# Antibody substitutions against a TrmB family regulator

The starting design is an antibody Fv modelled against a TrmB family transcriptional regulator from Archaeoglobi. Every structure and outcome here comes from computation, not from measurement of binding.

Target: MMSIKQMAKTMDCKSFLQCFFGLNSEDVRVYEALSMGFERIEDISKFVGKKENSVYKSLQKLMISGLAYREKKVIEGGGYYFVYKPTPKSEIAREIENVLNELCEKVKSLMRDFLDSGPRLQGLRNLQ

Starting design: VH: QVQLVQSGAEVAKPGTSVKLSCKASGYFLLSPEIQWVKQRPGQGLEWIGTIQRKNGDTGYAQKFQGKATLTADKSSKTVYMHLSSLASEDSAVYYCARFGGGFSLSKPYWGQGTSVTVSS VL: DIVMTQSHLSMSTSLGDPVSITCKASQDVDKLLAWYQQKPGQSPRRLIYSASNRDIGVPDRFTGSGAGTDFTFTISSVQAEDLAVYYCQQLLDFPATFGGGTKLEIK

This is the structural model for those sequences.
């Protein structure tokens, strides 16, 4: 179990996404490819060195987590294909900051409950 | 605090249509896709479709093609579901949701549900 | 579409006893599976994500296991407040289909 201090000292961008979104290292590499401008499964697959099916699974995880989205591209004459784009890093950072603020408020509440907990009053015991 | 707030109950006649709304409040930026789910009384959950709030792109389960139409207002964080040609089998509670993909930071959020009653 | 099958429509158990609910996918969904609890008159609540991970605030008695096509949701010691319908849902591909639900009845 890693303490908050150890996590803060060793965390980088990759471990940050893994920690906060439950992603594995392959998922993070797919996100990095999107951030570099790779948009198609076949191009992402070549860049990360993984099969297209594995890349597809990572893209689904990213989209469900809100870290990626896809756009339908209509082909002249009919048909379509998808391109994948990363959620802007500023939006991700803002959401993480909001969640961290909520966590802080929860911890403060738990600390107040701890401080308010004490020996039971003798009167309360007598009321039973 | 993230919430999905849905419009109020609807009562409608067969053959008419209804438009339901789902508005996100709070910090609902990371997962722009809103999903819609149907539940008839005493029945299970049915996935209807999804809408990407940023670009309006949609996807539907085959059963709901032509029955449901999803739209989004980018500026108001509101999505809409239009149900057409209402029939008795359309009487249900309709939920909007974000399903969330991961750890506690990607929590799912469900609206409170909107009851639609189709009565003759 | 990926069909999710929960073989039991209902299960009856006694307080304190364990119960397991199964879910089968028509194709490999990896670990992209969630379990939901729905109490009467309420919206569904996710208990388990990624097949085996509990959401924050979900009691330890709720566990999930499995990968691929076969998944199990277990309540180790059933409590009175566990009266609900339980659904699995796959999140690999759209439509993001649900199982038919399993109603837990408490004797």
């Amino acid at each position: 179990m890693m303490s908050i201090k150890q996590m803060a000292k060793t965390m980088d961008c990759k471990s940050f996404l893994q920690c906060f979104f439950g992603l594995n290292s392959e998922d993070v590499r797919v996100y990095e490819a999107l951030s570099m401008g790779f948009e198609r499964i076949e191009d992402i697959s070549k860049f990360v060195g993984k099969k297209e099916n594995s890349v597809y699974k990572s893209l689904q995880k990213l989209m469900i987590s809100g870290l990626a989205y896809r756009e339908k591209k209509v082909i002249e004459g009919g048909g379509y294909y998808f391109v994948y784009k990363p959620t802007p890093k500023s939006e991700i950072a803002r959401e993480i900051e909001n969640v961290l603020n909520e966590l802080c408020e929860k911890v403060k509440s738990l600390m107040r409950d701890f401080l308010d907990s004490g020996p039971r009053l003798q009167g309360l015991r007598n009321l039973q | 605090q993230v919430q999905l707030v849905q419009s109020g109950a609807e009562v409608a006649k067969p053959g008419t249509s209804v438009k339901l709304s789902c508005k996100a409040s709070g910090y609902f930026l990371l997962s722009p896709e809103i999903q819609w789910v149907k539940q008839r009384p005493g029945q299970g959950l049915e996935w209807i479709g999804t809408i990407q709030r940023k670009n309006g792109d949609t996807g539907y389960a085959q059963k709901f093609q032509g029955k449901a139409t999803l739209t989004a207002d980018k500026s108001s964080k509101t999505v809409y579901m239009h149900l057409s040609s209402l029939a008795s089998e359309d009487s249900a509670v309709y939920y909007c949701a974000r399903f969330g993909g991961g750890f506690s930071l990607s929590k799912p959020y469900w609206g409170q549900g909107t009851s639609v009653t189709v009565s003759s | 579409d990926i069909v999710m099958t929960q073989s039991h429509l209902s299960m009856s158990t006694s307080l304190g006893d364990p119960v397991s609910i199964t879910c089968k996918a028509s194709q490999d969904v990896d670990k992209l599976l969630a379990w939901y609890q729905q109490k009467p008159g309420q919206s569904p609540r996710r208990l388990i994500y990624s097949a085996s991970n509990r959401d924050i605030g979900v009691p330890d008695r709720f566990t999930g296991s499995g990968a691929g096509t076969d998944f199990t949701f277990t309540i180790s010691s059933v409590q009175a407040e566990d009266l609900a319908v339980y659904y699995c849902q796959q999140l690999l591909d759209f439509p993001a289909t649900f199982g038919g639900g399993t109603k837990l009845e408490i004797k």

Numbering runs sequentially along each chain. Antibody residues are marked VH or VL, and unmarked residues belong to the target.

VH L30, VH F103 and VH L105 cover a hydrophobic patch that includes F20, F21, I92 and V99. VH K54 forms a salt bridge with E91, and VH D57 hydrogen-bonds to the K72 backbone. VL L32 rests against K61, while VL D93 hydrogen-bonds to Y56. This design is the first running best.

## The loops near R70 and I64

Problem: Step 1 makes VH N55K, in CDR-H2, where the asparagine grazes R70 and E71. What is the predicted effect on binding?

Solution: Predicted binding suffers, and the substitution is dropped. The variant has no reliable pose, though a positive charge beside R70 may be unwelcome.

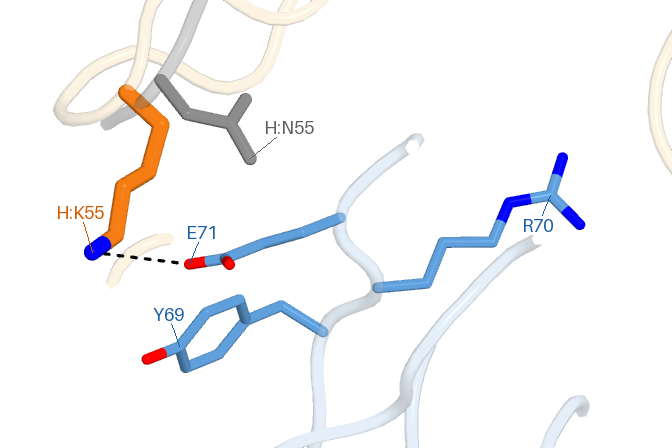
VH N55K near Y69, R70 and E71, with the old side chain gray, the new one orange and target residues blue. Throughout, dashed lines are the polar contacts of just the one model drawn; the text counts only contacts that most of the models share.

Problem: Step 2 combines VH S31P/D57E with VL D93E. VH S31 brushes G66, and the aspartates hydrogen-bond to the K72 backbone and Y56, respectively. How would predicted affinity compare with the running best?

Solution: It is lower, so none is kept. The placement is uncertain. Longer acids might overshoot their partners, or proline might distort CDR-H1.

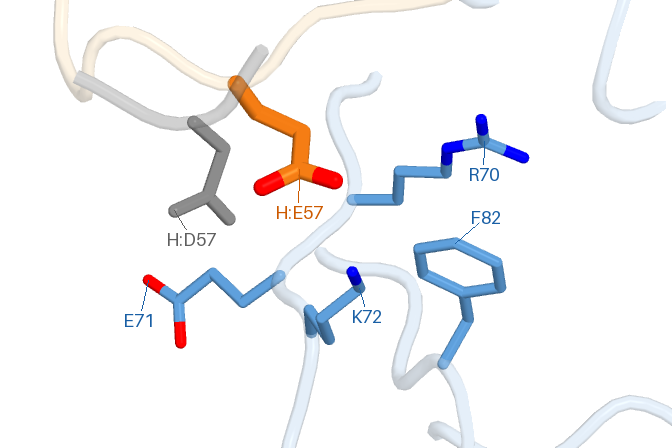
VH D57E beside R70, E71, K72 and F82.

Problem: Step 3 joins VH S31T/G100M and VL D28S, at residues that lightly touch G66, I64 and K57, respectively. Is the set a predicted improvement or a liability?

Solution: It is a predicted liability and is discarded. No dependable pose emerges, and such faint original contacts do not explain the loss.

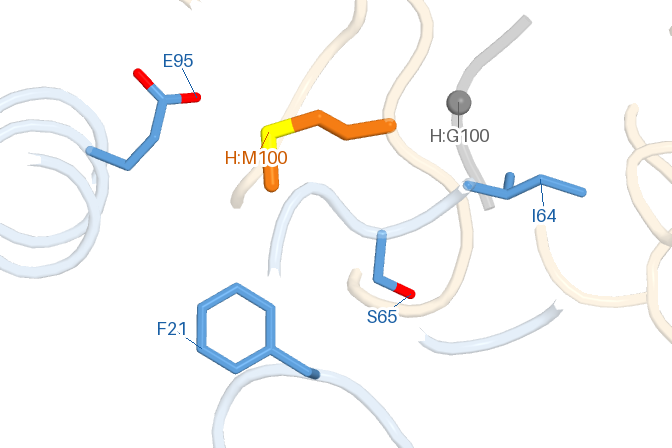
VH G100M with F21, I64, S65 and E95.

Problem: Step 4 makes VL F94E, replacing a CDR-L3 phenylalanine that just reaches R70. Would this be expected to raise or lower binding?

Solution: Raise it, most likely, and this becomes the running best. The glutamate forms a salt bridge with R70, probably a better use of the position than a ring making little contact. VL D30 also settles against K57, VL L92 against Y56, and VH K54 against Y69.

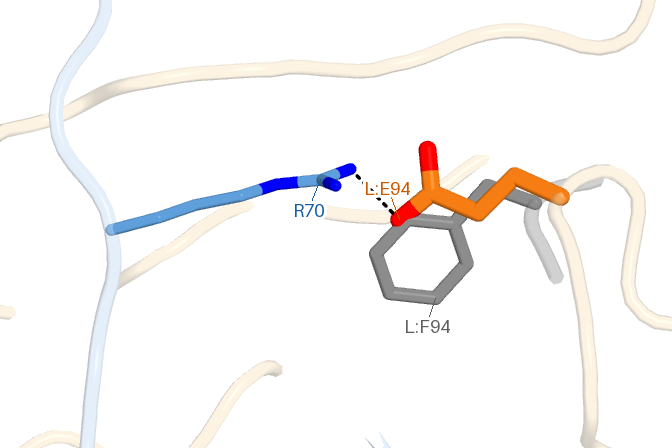
VL F94E next to R70.

## CDR-H3 and the light-chain loops

Problem: Step 5 makes VH G101L, where the CDR-H3 glycine skims I64 and S65. How is binding predicted to respond?

Solution: Predicted binding suffers, so glycine stays. Leucine reaches K61 and I64, and some contacts form elsewhere, but VH F103 leaves F20 and VH T58 loses its hydrogen bond to K72. The branched side chain may shift the antibody's seating.

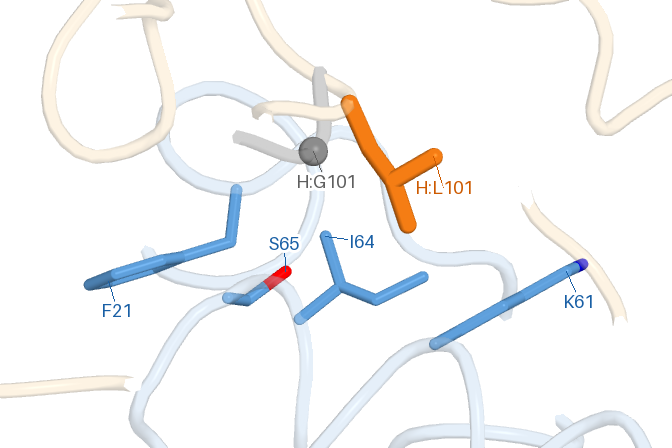
VH G101L among F21, K61, I64 and S65.

Problem: In step 6, imagine changing only VL L32F, at the CDR-L1 leucine resting on K61. How would modelled affinity compare?

Solution: It is higher, and the substitution is carried forward. The ring spans K57, Q60, K61 and I64. Covering isoleucine and the aliphatic stems of these polar residues probably outweighs the lost salt bridge between VL D28 and K57.

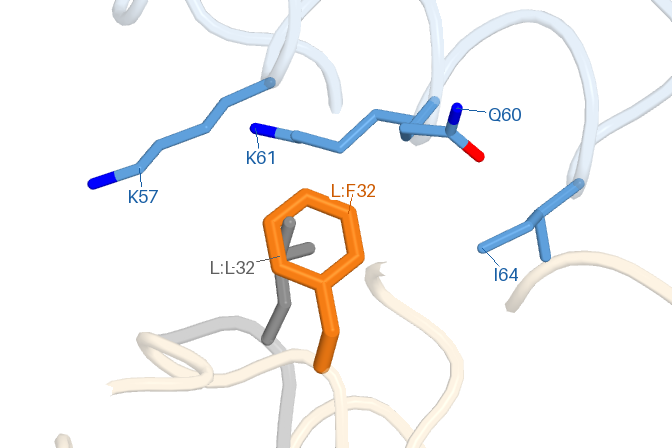
VL L32F against K57, Q60, K61 and I64.

Problem: Step 7 makes VH L105E, where leucine nestles among F20, F21, I96 and V99. Does the model treat it as an improvement or a liability?

Solution: It is a large predicted liability and is rejected. The variant cannot be placed with confidence. Burying a charge among nonpolar side chains would probably cost hydration without supplying a partner.

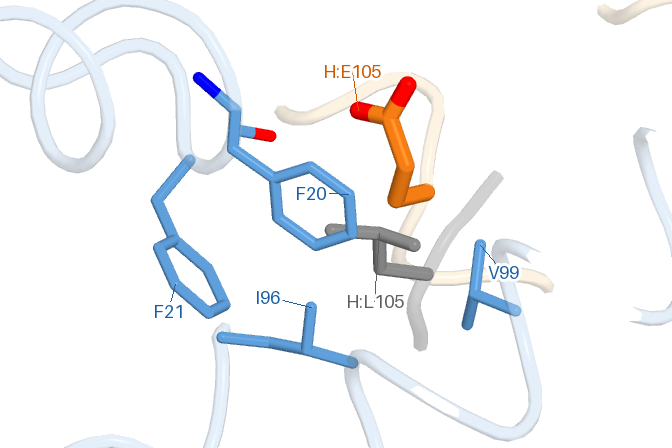
VH L105E with F20, F21, I96 and V99.

Problem: Step 8 makes VL F32V/L92W. VL F32 covers K57, Q60, K61 and I64, while VL L92 lies against Y56 and hydrogen-bonds to it through its backbone. Should predicted binding rise or fall?

Solution: It falls sharply, and neither is kept. The pose is unresolved. Valine may cover too little of the helix, tryptophan may crowd Y56, or both.

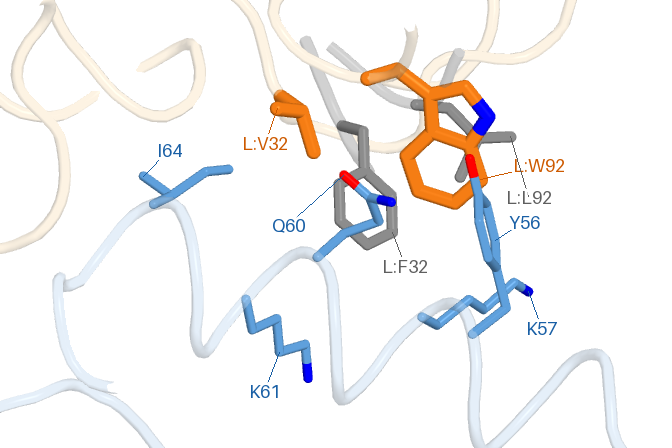
VL F32V/L92W near Y56, K57, Q60, K61 and I64.

Problem: Step 9 pairs VH T58P with VL L92F. The threonine's backbone hydrogen-bonds to K72, and the leucine sits against Y56. Characterise the predicted effect.

Solution: Predicted binding suffers greatly, with no trustworthy pose, and the pair is dropped. Proline constrains the backbone and lacks an amide hydrogen, which could disrupt the K72 contact. Steps 8 and 9 both put a ring at VL 92, suggesting limited room, but neither isolates it.

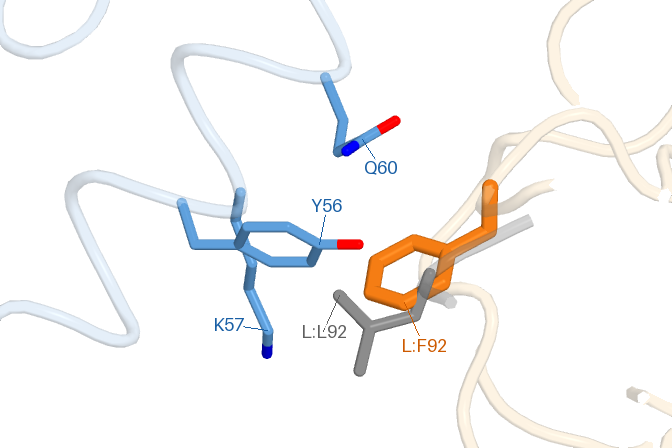
VL L92F beside Y56, K57 and Q60.

## The Y69 strand and the hydrophobic patch

Problem: Step 10 makes VH K54I/F99L. The lysine has a salt bridge to E91, and the phenylalanine grazes I64. How would this version's predicted affinity compare?

Solution: It is higher, and both join the running best. VH I54 lies against Y69 and P88, while VH L99 still only brushes I64. VH Q52 and VH N55 gain hydrogen bonds to the R70 backbone, although VH G101 loses one to I64. Nonpolar packing may be worth more here than the salt bridge, but the two substitutions cannot be credited separately.

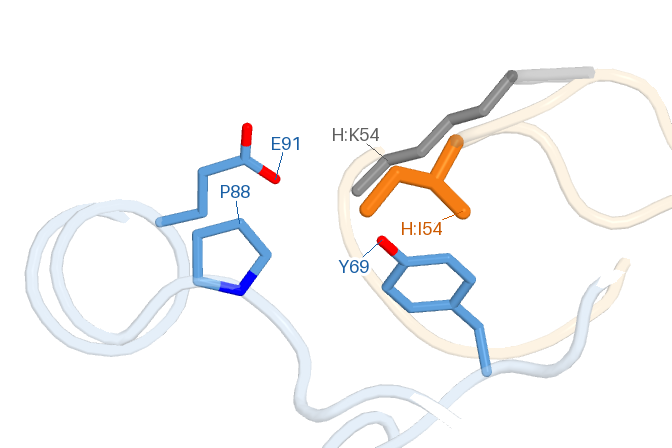
VH K54I with Y69, P88 and E91.

Problem: Step 11 makes VH L105F. The leucine contacts F20, I96 and V99 and shares a backbone hydrogen bond with F20. Is this a predicted gain or a liability?

Solution: Neither; predicted binding is about the same, and the running best stands. The ring additionally reaches F16, F21 and L100, yet the wider contact brings no clear benefit. Leucine may already cover the patch adequately.

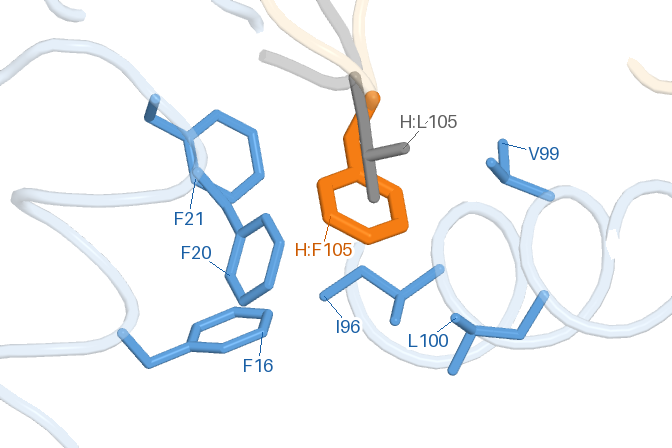
VH L105F among F16, F20, F21, I96, V99 and L100.

Problem: Step 12 tries VH L105E on the present running best, whose leucine lies against F20, I96 and V99. Would it be expected to raise or lower binding?

Solution: Lower it, and by a wide margin, so it is discarded. Again there is no reliable pose. Since both leucine and phenylalanine fit, the charge is the likely problem.

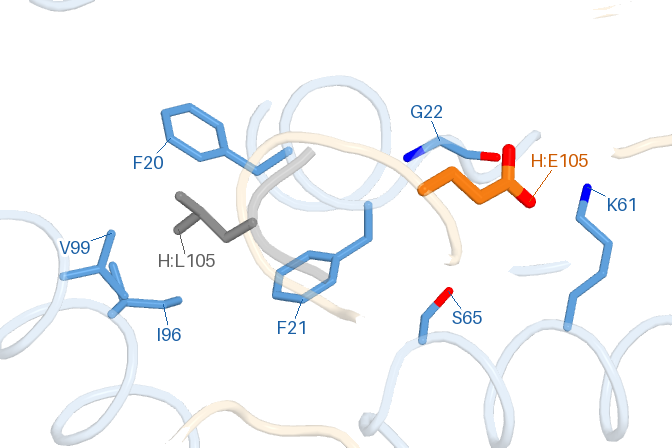
VH L105E, laid onto the earlier design's pose, near F20, F21, I96 and V99.

Problem: Step 13 makes VH P32A/E33Q/L105F. The proline rests on G66, the glutamate has no lasting target contact, and the leucine occupies the hydrophobic patch. What is the predicted effect?

Solution: Predicted binding improves, and all three are carried forward. VH A32 makes no consistent contact, VH Q33 brushes M63 and R70, and VH F105 meets F20 and V99. Nearby, VH Y27 leaves N98 and hydrogen-bonds to E91, while VH L29 gains contacts with G66 and E95. VH L105F alone is neutral in step 11, so the gain probably involves one or both CDR-H1 substitutions, perhaps by letting that loop resettle.

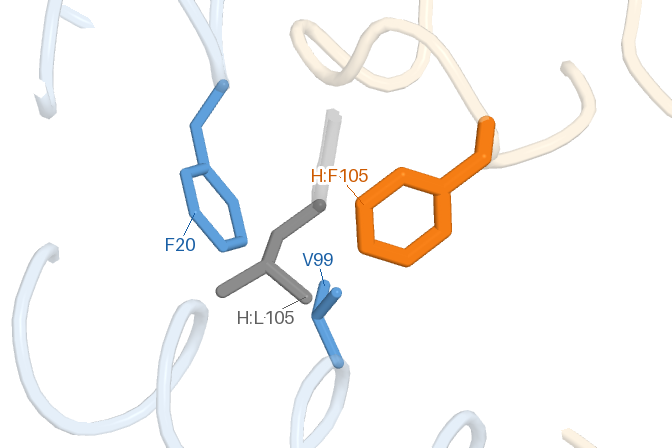
VH L105F beside F20 and V99, with the old binder laid onto the new pose.

Problem: Step 14 makes VH G101P/F105Y, where glycine skims S65 and phenylalanine contacts F20 and V99. How would computed affinity compare with the running best?

Solution: It is comparable, and the pair is not adopted. Proline rests against S65, and tyrosine meets V99 and L103 instead of F20. Compact proline may be easier to accommodate than the leucine of step 5, while tyrosine preserves an aromatic surface.

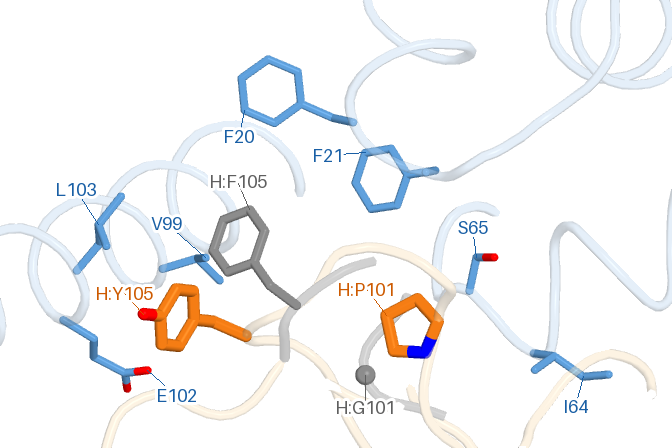
VH G101P/F105Y near F20, I64, S65, V99 and L103.

Problem: Step 15 makes VH G102N/F103L. The glycine has no stable contact, and the phenylalanine lies against F20 and V99. Is the pair predicted to help or hinder?

Solution: Neither; it is predicted to be neutral and is left out. Asparagine grazes K61, I64 and S65, and leucine contacts F20 and F21, plausibly preserving the hydrophobic cover. In CDR-H1, VH L30 gains a hydrogen bond while VH Y27 and VH L29 lose theirs.

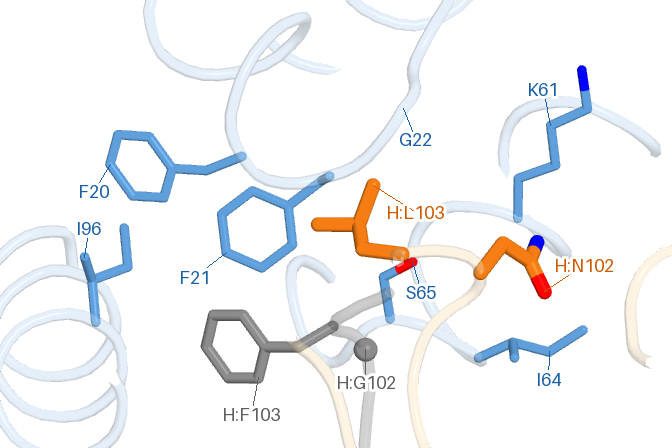
VH G102N/F103L with F20, F21, K61, I64 and S65.

## CDR-H1 and the E91 helix

Problem: Step 16 makes VH Y27F/F28T/G100D. The tyrosine hydrogen-bonds to E91 and lies along R94 and E95, while the other two graze E95 and I64, respectively. Should expected binding rise or fall?

Solution: It likely stays about the same, so the running best is unchanged. VH F27 only brushes N98, VH T28 has no lasting contact, and VH D100 still grazes I64. The tyrosine's hydrogen bonds may add little over those available from water.

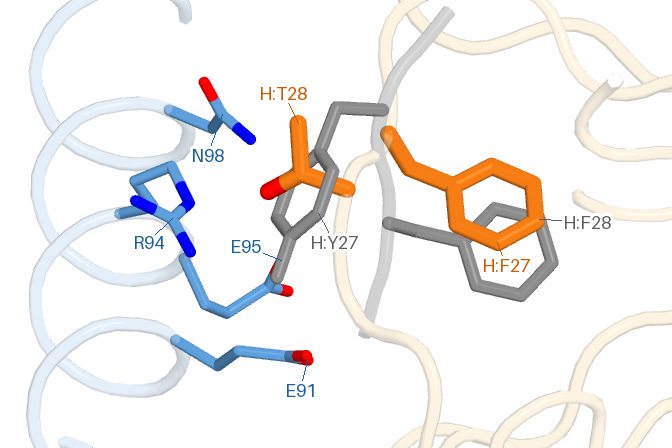
VH Y27F/F28T beside E91, R94, E95 and N98.

Problem: Step 17 makes VH L29S. The leucine contacts G66, E91 and E95, and its backbone hydrogen-bonds to E95. Characterise the predicted effect.

Solution: Predicted binding is essentially unaltered, and leucine stays. Serine only skims E91 and E95. VH Y27 trades its E91 hydrogen bonds for contact with N98, suggesting that the loop has more than one workable arrangement.

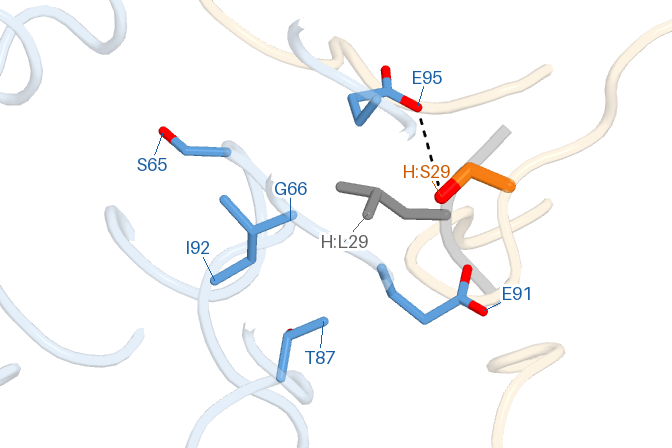
VH L29S near G66, T87, E91, I92 and E95.

## What the target asks of a binder

The overall best comes from step 13 and carries VH P32A/E33Q/K54I/F99L/L105F and VL L32F/F94E. Its interface is confidently modelled, and its predicted binding is far better than the starting design's.

Final design: VH: QVQLVQSGAEVAKPGTSVKLSCKASGYFLLSAQIQWVKQRPGQGLEWIGTIQRINGDTGYAQKFQGKATLTADKSSKTVYMHLSSLASEDSAVYYCARLGGGFSFSKPYWGQGTSVTVSS VL: DIVMTQSHLSMSTSLGDPVSITCKASQDVDKFLAWYQQKPGQSPRRLIYSASNRDIGVPDRFTGSGAGTDFTFTISSVQAEDLAVYYCQQLLDEPATFGGGTKLEIK

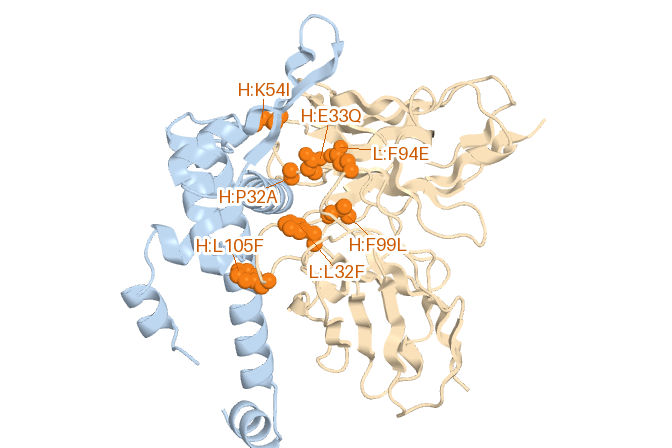
The whole final complex, with the target pale blue, the binder pale orange and side chains that differ from the start as orange spheres.

The predictions favor hydrophobic side chains at VH 103 and VH 105 over the F20 and V99 patch, an aromatic ring at VL 32 across K57, Q60, K61 and I64, and an acid at VL 94 to pair with R70.

They also support, from combined substitutions, a nonpolar VH 54 against Y69 and P88 and the alanine and glutamine pair at VH 32 and VH 33. VH Q52, VH N55 and VH D57 hydrogen-bond to the target strand at R70 and K72, while VL L92 and VL D93 hold Y56. VH 27 to VH 29 appear tolerant despite their contacts.

The predictions argue most clearly against an acid at VH 105, and also against lysine at VH 55 and leucine at VH 101. Aromatic rings at VL 92, valine at VL 32 and proline at VH 58 are suspect, though each appears only alongside another substitution.